A protein surface that mixes nonpolar side chains, acidic groups and exposed backbone poses a problem of compensation. Burying the nonpolar parts is favorable, but any polar group buried with them loses its water and needs a new partner. Such a surface, spread over helices, strands and loops of a HipA N-terminal domain-containing protein from Actinomycetes, was the target for an antibody Fv. Every structure and binding effect described here was predicted by computation, and none was measured.

The target sequence was: MTDLEALRRVRGADVYKAGCLAASITRAKGGGTEFAYLPGYSGDPVASTLPVDAAPVISASGSVPAFFAGLLPEGHRLTVLRRAVKTSVNDELSLLLAVGADAPGDVQVYPSADSS

The starting design was: VH: DVQLQESGPSLVKPSQTLSLTCSVTGDFLLVDPKSWIRKFPGNRLEYMGFVRKSGSTKYNPSLKSRISITRDTSKNQYYLDLNSVTTEDTATYYCANFPYIYWGQGTLVTVSA VL: DIVLTQSPATLSVTPGNSVSLSCRASQSVEPNLHWYQQKSHESPRLLIKYVSKLLSGIPSRFSGSGSGTDFTLSINSVETEDFGMYFCQQEYGGRYTFGGGTKLEIK

A model of the two together, with the target as the first chain:
Amino acid sequence: MTDLEALRRVRGADVYKAGCLAASITRAKGGGTEFAYLPGYSGDPVASTLPVDAAPVISASGSVPAFFAGLLPEGHRLTVLRRAVKTSVNDELSLLLAVGADAPGDVQVYPSADSS
Amino acid sequence: DVQLQESGPSLVKPSQTLSLTCSVTGDFLLVDPKSWIRKFPGNRLEYMGFVRKSGSTKYNPSLKSRISITRDTSKNQYYLDLNSVTTEDTATYYCANFPYIYWGQGTLVTVSA
Amino acid sequence: DIVLTQSPATLSVTPGNSVSLSCRASQSVEPNLHWYQQKSHESPRLLIKYVSKLLSGIPSRFSGSGSGTDFTLSINSVETEDFGMYFCQQEYGGRYTFGGGTKLEIK
């Protein structure tokens, strides 16, 4: 139970495409996030809306890019998830980390190795 | 803090099944898959596979016919079964989070008649 | 499988000197190349991910560089605590392999 609460302290996420580390999502100033492909990444795009050669995507406070927001549960399941993570503010990155390792398809999201 | 500890027999006879347990404490990120990796004499490391929280697995193709990785989330335990072992399976076995940030201390398993 | 070849197999160095450890891949794995340290009687420890990103808590004397198939771990001014094994690891295409290791030992 408290395990999911710790996701609020995670600074970033590793984004895998087809089993290959492709990109990162990090917390940005102002409470938002930044999605960026790793330098030198030459595999398939994570999503059609996130082309490999695009500039980093900055999302507003509490948000992740729409593709990743679409991986989150909806309705009652989202409410249950928010309670389990114990977030009182919009924090889509923490919610994404709670479900992203088991996301269906070929994109998974894991907590970054850079802890604390 | 995350702690992983491997346990199981240190000696296994050829043709038997090697069975190991990884006990996890302090893992605040239960969402991470748990992996098994082994280190052979001579320092070669080999990824064996991992199991996700859901129970789904990914195995090294070279082991796929002999390997089973499972978990019991109520006990925070993760299990390795390697069938039909030979002396070539003698190694130190580690469990680790994926992607391989936190590792157990390892357990040496010798396969010998 | 992608083969990672580390050289030299053993590197002897006097503390205070700088060293470079090589990892060569049989095909391009950039940026999916990581470096681990394993000291005697310890578990492996991740030092650098994505070729060059140093993990929190790792001393700044460690750095990584390289591209394509050729990668280098550099240690500026080796300290006595740095002796041990160093492994590179790749994850390109969802296939996870390790190099054979370089042993860093006192000269």

Residues of the antibody's heavy and light chains are marked HC and LC, and are numbered sequentially along each chain. Residues without a chain mark belong to the target.

In the starting model, HC CDR-H1 lay across A6, A98 and P111, CDR-H2 met D102, and CDR-H3 rested against Y16 and Y110. The LC covered the stretch from D14 to L21 and reached the target's C-terminal tail. Each mutant carried one edit and was compared with the running best, which was initially the starting design.

The first mutant changed D to G at position 32 of the HC, and predicted binding was far weaker. This CDR-H1 aspartate had rested against P111, whereas the glycine mutant could not be placed reliably on the target. Glycine has no side chain to cover a proline ring and gives the backbone more freedom, so lost contact and a looser loop were both plausible causes.

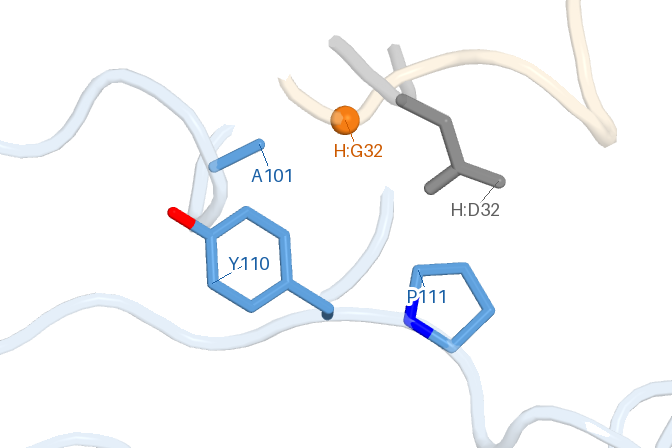
The HC edit D to G at position 32 is shown near A101, Y110 and P111, with the old side chain in gray, the new residue in orange and target residues in blue. Only one of the repeated predictions is pictured each time, with dashes for its possible hydrogen bonds; the description keeps to bonds found in a majority of the models.

An edit of E to L at position 91 of the LC was predicted to destabilize the complex severely. In CDR-L3, the glutamate had both lain against Y16 and formed a hydrogen bond with it. The mutant gave no dependable binding geometry. Leucine is similar in bulk but cannot accept a hydrogen bond, which suggested that Y16 needed a polar partner here.

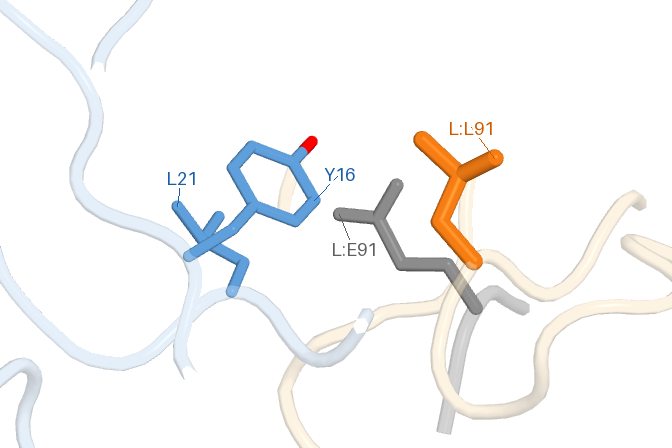
The LC edit E to L at position 91 is shown with target Y16 and L21.

With Y to F at position 50 of the LC, predicted binding was again much weaker. The CDR-L2 tyrosine had contacted L21 and L38, and the mutant's position on the target was uncertain. Phenylalanine keeps the ring, so these nonpolar contacts did not explain the loss. The missing hydroxyl was implicated, although it had no evident hydrogen bond to the target in the starting model.

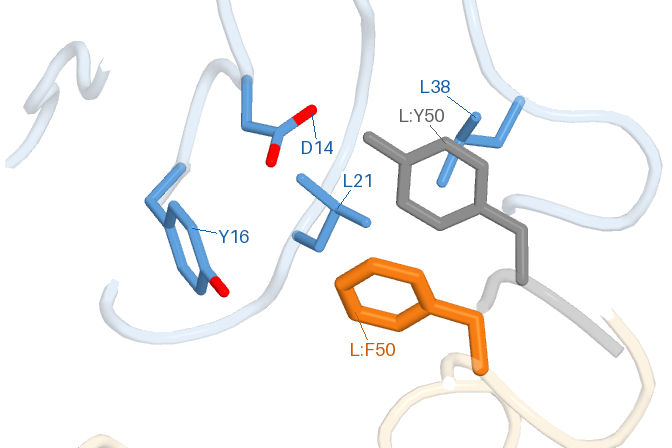
The LC edit Y to F at position 50 is shown among target D14, Y16, L21 and L38.

Changing R to K at position 52 of the HC was predicted to stabilize the complex. The CDR-H2 arginine had lain against D102 and Q108. Lysine stayed beside D102, contacted A101 and donated a hydrogen bond to the A101 backbone. Its compact ammonium group may have suited this helical segment better than the broad guanidinium group did, while keeping a positive charge near the acid. Elsewhere, HC D27 gained a salt bridge with R9, and a backbone hydrogen bond from LC S56 to D114 gave way to one from LC L54 to S116. This mutant became the running best.

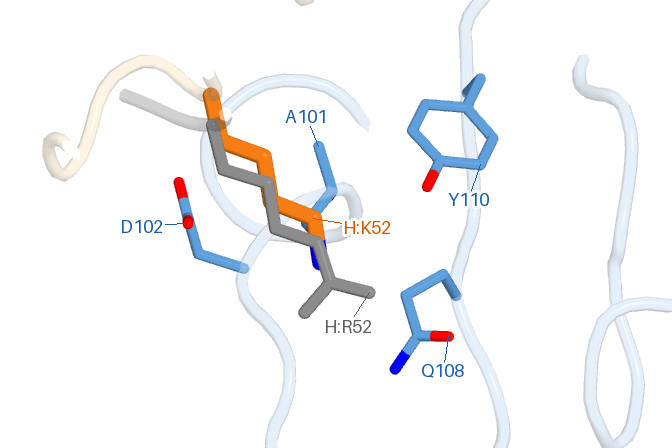
The HC edit R to K at position 52 is shown with target A101, D102, Q108 and Y110.

The edit G to Q at position 26 of the HC made predicted binding far weaker. The glycine, in CDR-H1, had only grazed D3, and no trustworthy arrangement emerged for the mutant. So slight a contact could not account for the result. Glycine can adopt backbone angles that are unfavorable for other residues, and the loop may have depended on that ability.

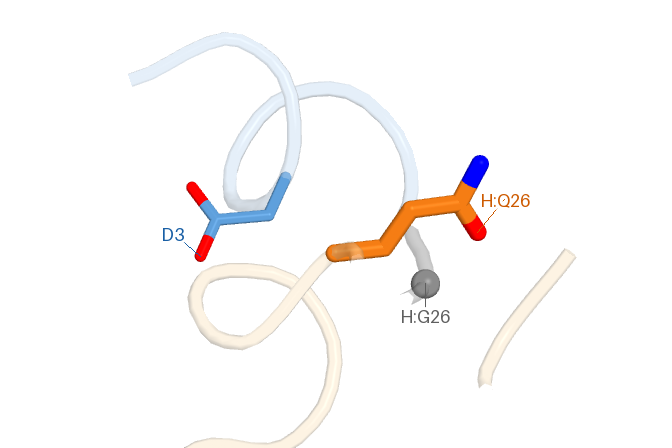
The HC edit G to Q at position 26 is shown near target D3, with the mutant laid onto the earlier design's pose.

Position 32 of the HC was then changed from D to L, and predicted binding was stronger. Aspartate had contacted only P111, while leucine reached both Y110 and P111. These neighboring rings offered a largely nonpolar surface, which leucine could cover without the cost of stripping water from a carboxylate. Taken with the glycine result, this suggested that the position benefited from having a side chain, preferably a hydrophobic one. The leucine joined HC K52 in the running best.

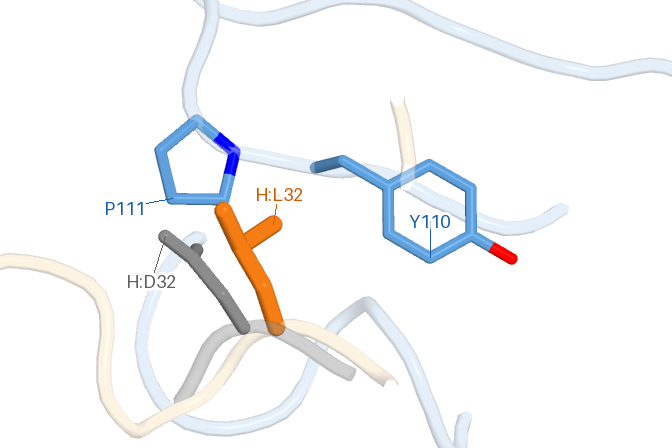
The HC edit D to L at position 32 is shown beside target Y110 and P111.

A mutant with E to W at position 91 of the LC was predicted to destabilize the complex. Tryptophan kept the contact with Y16 but not the hydrogen bond. The neighboring loop also adjusted, with LC G93 replacing LC G94 as the backbone partner of G19. Both leucine and tryptophan had now fared worse than glutamate, supporting the inference that nonpolar contact could not substitute for a hydrogen bond acceptor at Y16.

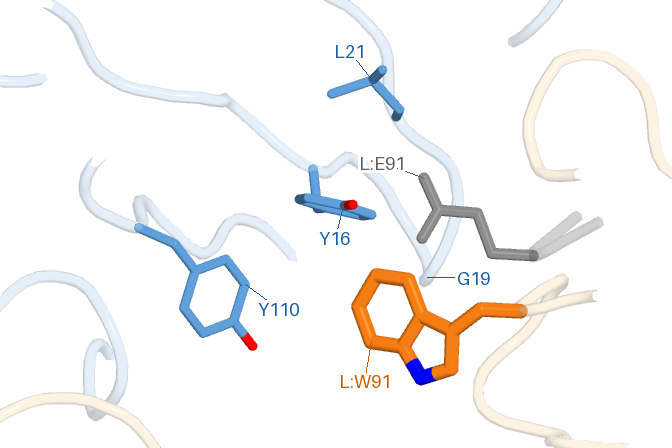
The LC edit E to W at position 91 is shown with target Y16, G19, L21 and Y110.

Changing F to Y at position 28 of the HC left predicted binding essentially unchanged. In the running best, this CDR-H1 phenylalanine touched V10. Tyrosine touched A6, L7 and P111 as well, and LC K49 recovered a salt bridge with D14 that had been present at the start. The broader contact brought no clear benefit, perhaps because a hydroxyl gained little in nonpolar surroundings. Phenylalanine was retained.

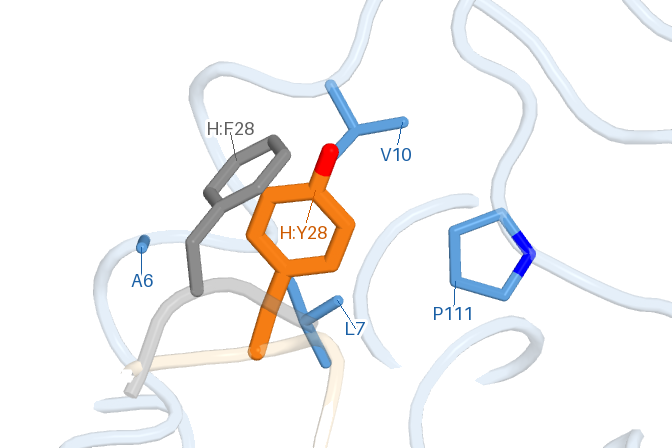
The HC edit F to Y at position 28 is shown among target A6, L7, V10 and P111.

The edit P to S at position 31 of the LC was also predicted to be about neutral. The CDR-L1 proline had leaned on L38 and Y41, whereas serine made no persistent contact. LC Y50 lost a hydrogen bond that it had by then formed with D14. In exchange, LC E30 formed one with S42, HC V31 met A98, and HC P33 met A101. The gains and losses may have canceled, and the running best kept its proline.

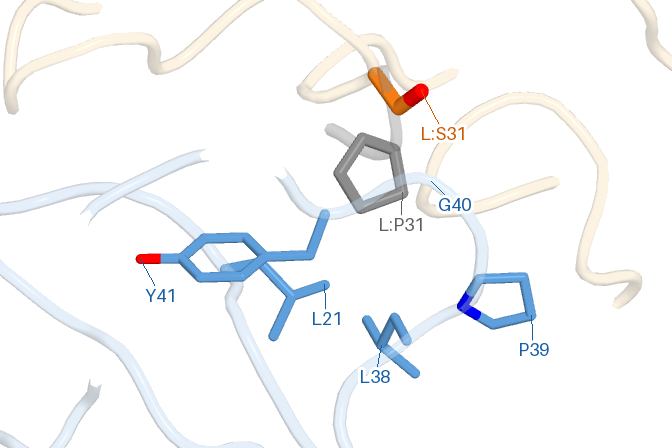
The LC edit P to S at position 31 is shown near target L21, L38, P39, G40 and Y41.

Predicted binding hardly moved with L to G at position 30 of the HC. Both residues only brushed T2, although the mutant gained a backbone hydrogen bond between HC D27 and D3. Unlike the side chain at HC position 32, this CDR-H1 side chain apparently contributed little. The edit was not carried forward.

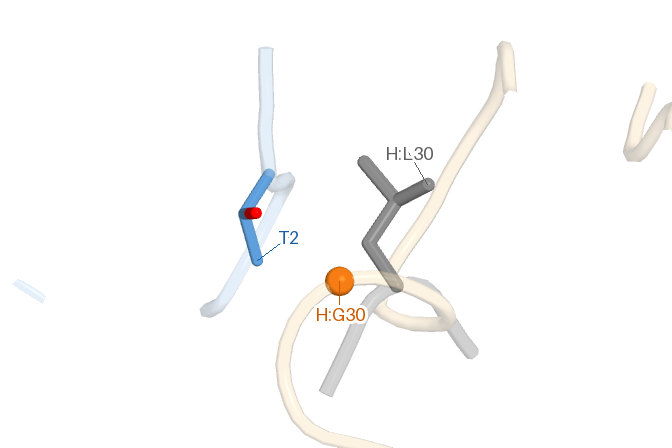
The HC edit L to G at position 30 is shown beside target T2.

The next mutant changed G to R at position 94 of the LC, and its predicted binding was weaker. In the running best, this CDR-L3 glycine formed a backbone-to-backbone hydrogen bond with G19. Arginine lay against G19 and made a hydrogen bond to Y110, but the backbone bond disappeared, as did the contact between HC F28 and V10. A bond from a long, flexible side chain probably did not repay the loss of close backbone pairing.

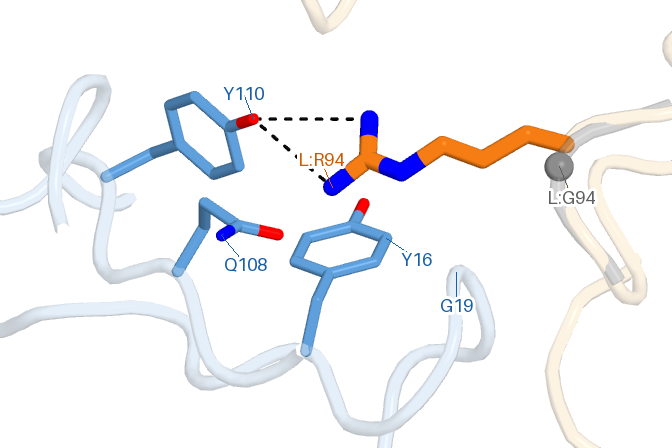
The LC edit G to R at position 94 is shown with target Y16, G19, Q108 and Y110.

Replacing L with R at position 30 of the HC was predicted neither to stabilize nor to destabilize the complex appreciably. Where leucine had skimmed T2, arginine formed a salt bridge with D3, and HC P33 gained contact with A101. An ion pair at the edge of an interface competes with water and often yields little. The similar results for glycine, leucine and arginine suggested a permissive position, and leucine stayed.

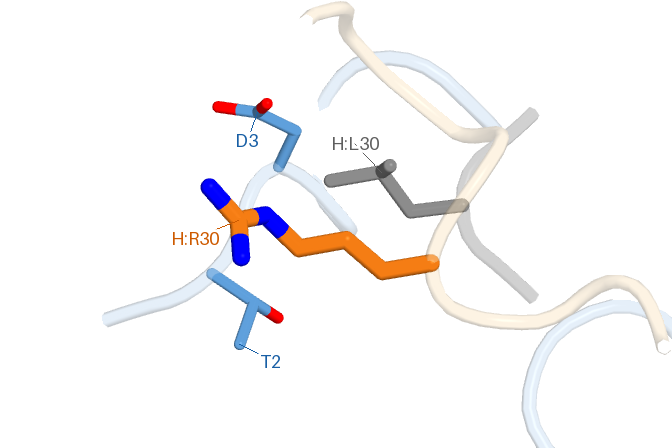
The HC edit L to R at position 30 is shown with target T2 and D3.

The edit N to Q at position 32 of the LC gave stronger predicted binding. The CDR-L1 asparagine had contacted L21 and formed a hydrogen bond with its backbone. Glutamine preserved these interactions, added a bond to the G19 backbone and lay against C20. Its extra methylene group apparently let the amide bridge the two backbone sites. HC P33 met A101, the HC K53 backbone bonded to D102, and LC Y50 bonded to Y16, offering a belated clue to the value of that hydroxyl. Although HC L32 lost contact with Y110 and LC G94 lost its bond to G19, this mutant became the running best.

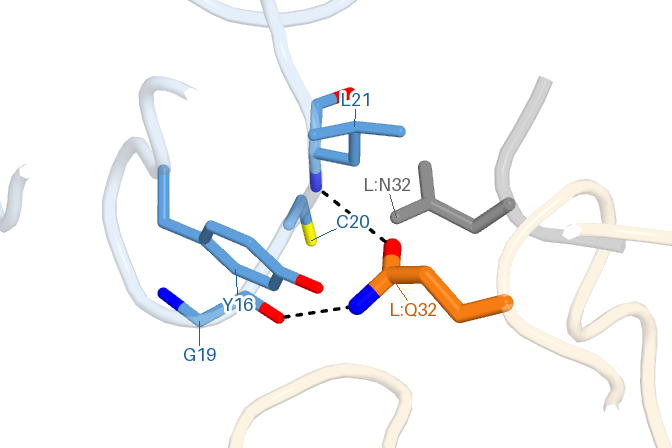
The LC edit N to Q at position 32 is shown with target Y16, G19, C20 and L21.

In the LC framework, K to H at position 49 was predicted to stabilize the complex. Lysine had rested against A113, while histidine made only marginal contact with D14 and A113, so the local contacts did not explain the gain. Nearby, however, LC L54 and LC S56 gained backbone-to-backbone hydrogen bonds with S116 and D114, respectively, and LC S56 settled against D114. The shorter side chain may have let the target's tail align with CDR-L2. Histidine was kept in the running best.

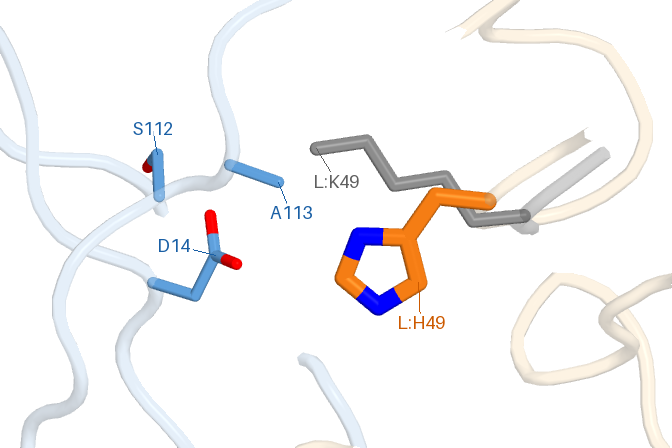
The LC edit K to H at position 49 is shown near target D14, S112 and A113.

When F to Y at position 28 of the HC was repeated on this background, predicted binding was again about the same. Phenylalanine now contacted L7, V10 and P111, and tyrosine kept L7 and P111 but lost V10. Either aromatic ring seemed adequate for this patch, and the running best was unchanged.

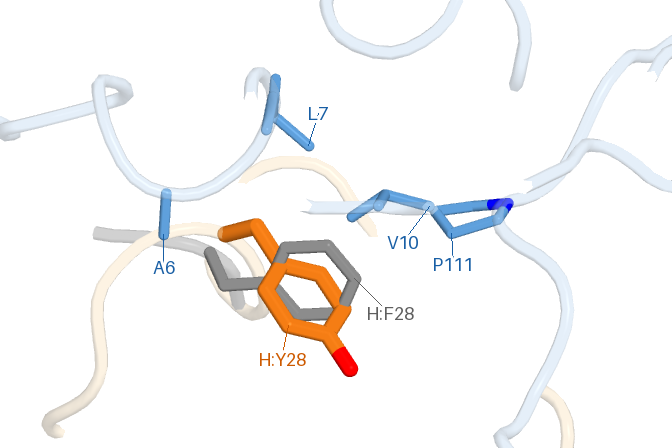
The repeated HC edit F to Y at position 28 is shown with target A6, L7, V10 and P111.

A mutant with G to N at position 94 of the LC showed no clear change in predicted binding. Glycine by now barely reached G19, and asparagine only skirted A18 and G19. Unlike arginine earlier, asparagine had no backbone bond to lose at this position, and it was also smaller. Either difference could have explained why it was tolerated. Glycine was retained.

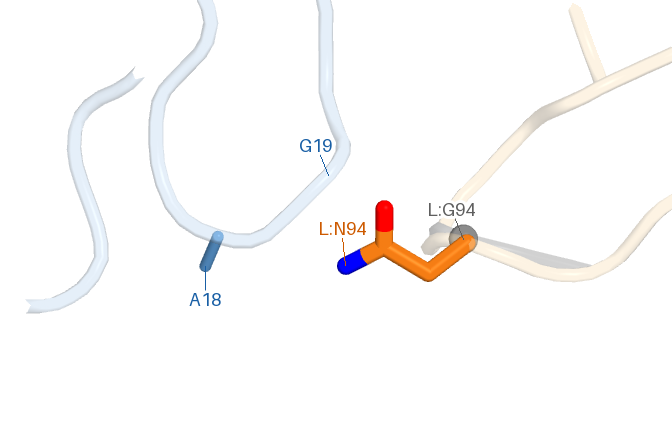
The LC edit G to N at position 94 is shown beside target A18 and G19.

The best design overall therefore combined R to K at position 52 and D to L at position 32 of the HC with N to Q at position 32 and K to H at position 49 of the LC. Its predicted binding was far stronger than that of the starting design, and its interface was modelled with confidence.

Its sequence was: VH: DVQLQESGPSLVKPSQTLSLTCSVTGDFLLVLPKSWIRKFPGNRLEYMGFVKKSGSTKYNPSLKSRISITRDTSKNQYYLDLNSVTTEDTATYYCANFPYIYWGQGTLVTVSA VL: DIVLTQSPATLSVTPGNSVSLSCRASQSVEPQLHWYQQKSHESPRLLIHYVSKLLSGIPSRFSGSGSGTDFTLSINSVETEDFGMYFCQQEYGGRYTFGGGTKLEIK

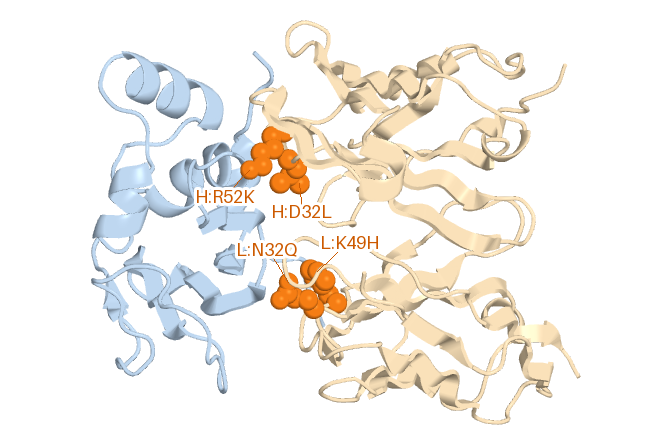
The whole final complex is shown with the target in pale blue, the binder in pale orange and the side chains that differ from the start as orange spheres.

For this target, the predictions favored hydrophobic cover for the nonpolar surface: an aromatic ring at HC position 28 against L7, V10 and P111, and leucine at HC position 32 against P111. HC F98 and HC P99 covered Y110, though neither was varied. The polar parts called for well-placed partners, namely lysine at HC position 52 for the A101 backbone beside D102, glutamine at LC position 32 for the G19 and L21 backbone, glutamate at LC position 91 for Y16, and tyrosine at LC position 50 for D14 and Y16. Histidine was preferred to lysine at LC position 49, possibly because it allowed backbone pairing with the tail.

Little was gained by editing HC position 30 or LC position 31, even when a salt bridge formed at the former. The predictions argued against removing the side chain at HC position 32, replacing HC G26 with glutamine, putting arginine at LC position 94, and, most consistently, exchanging the polar groups of LC Y50 or LC E91 for nonpolar ones.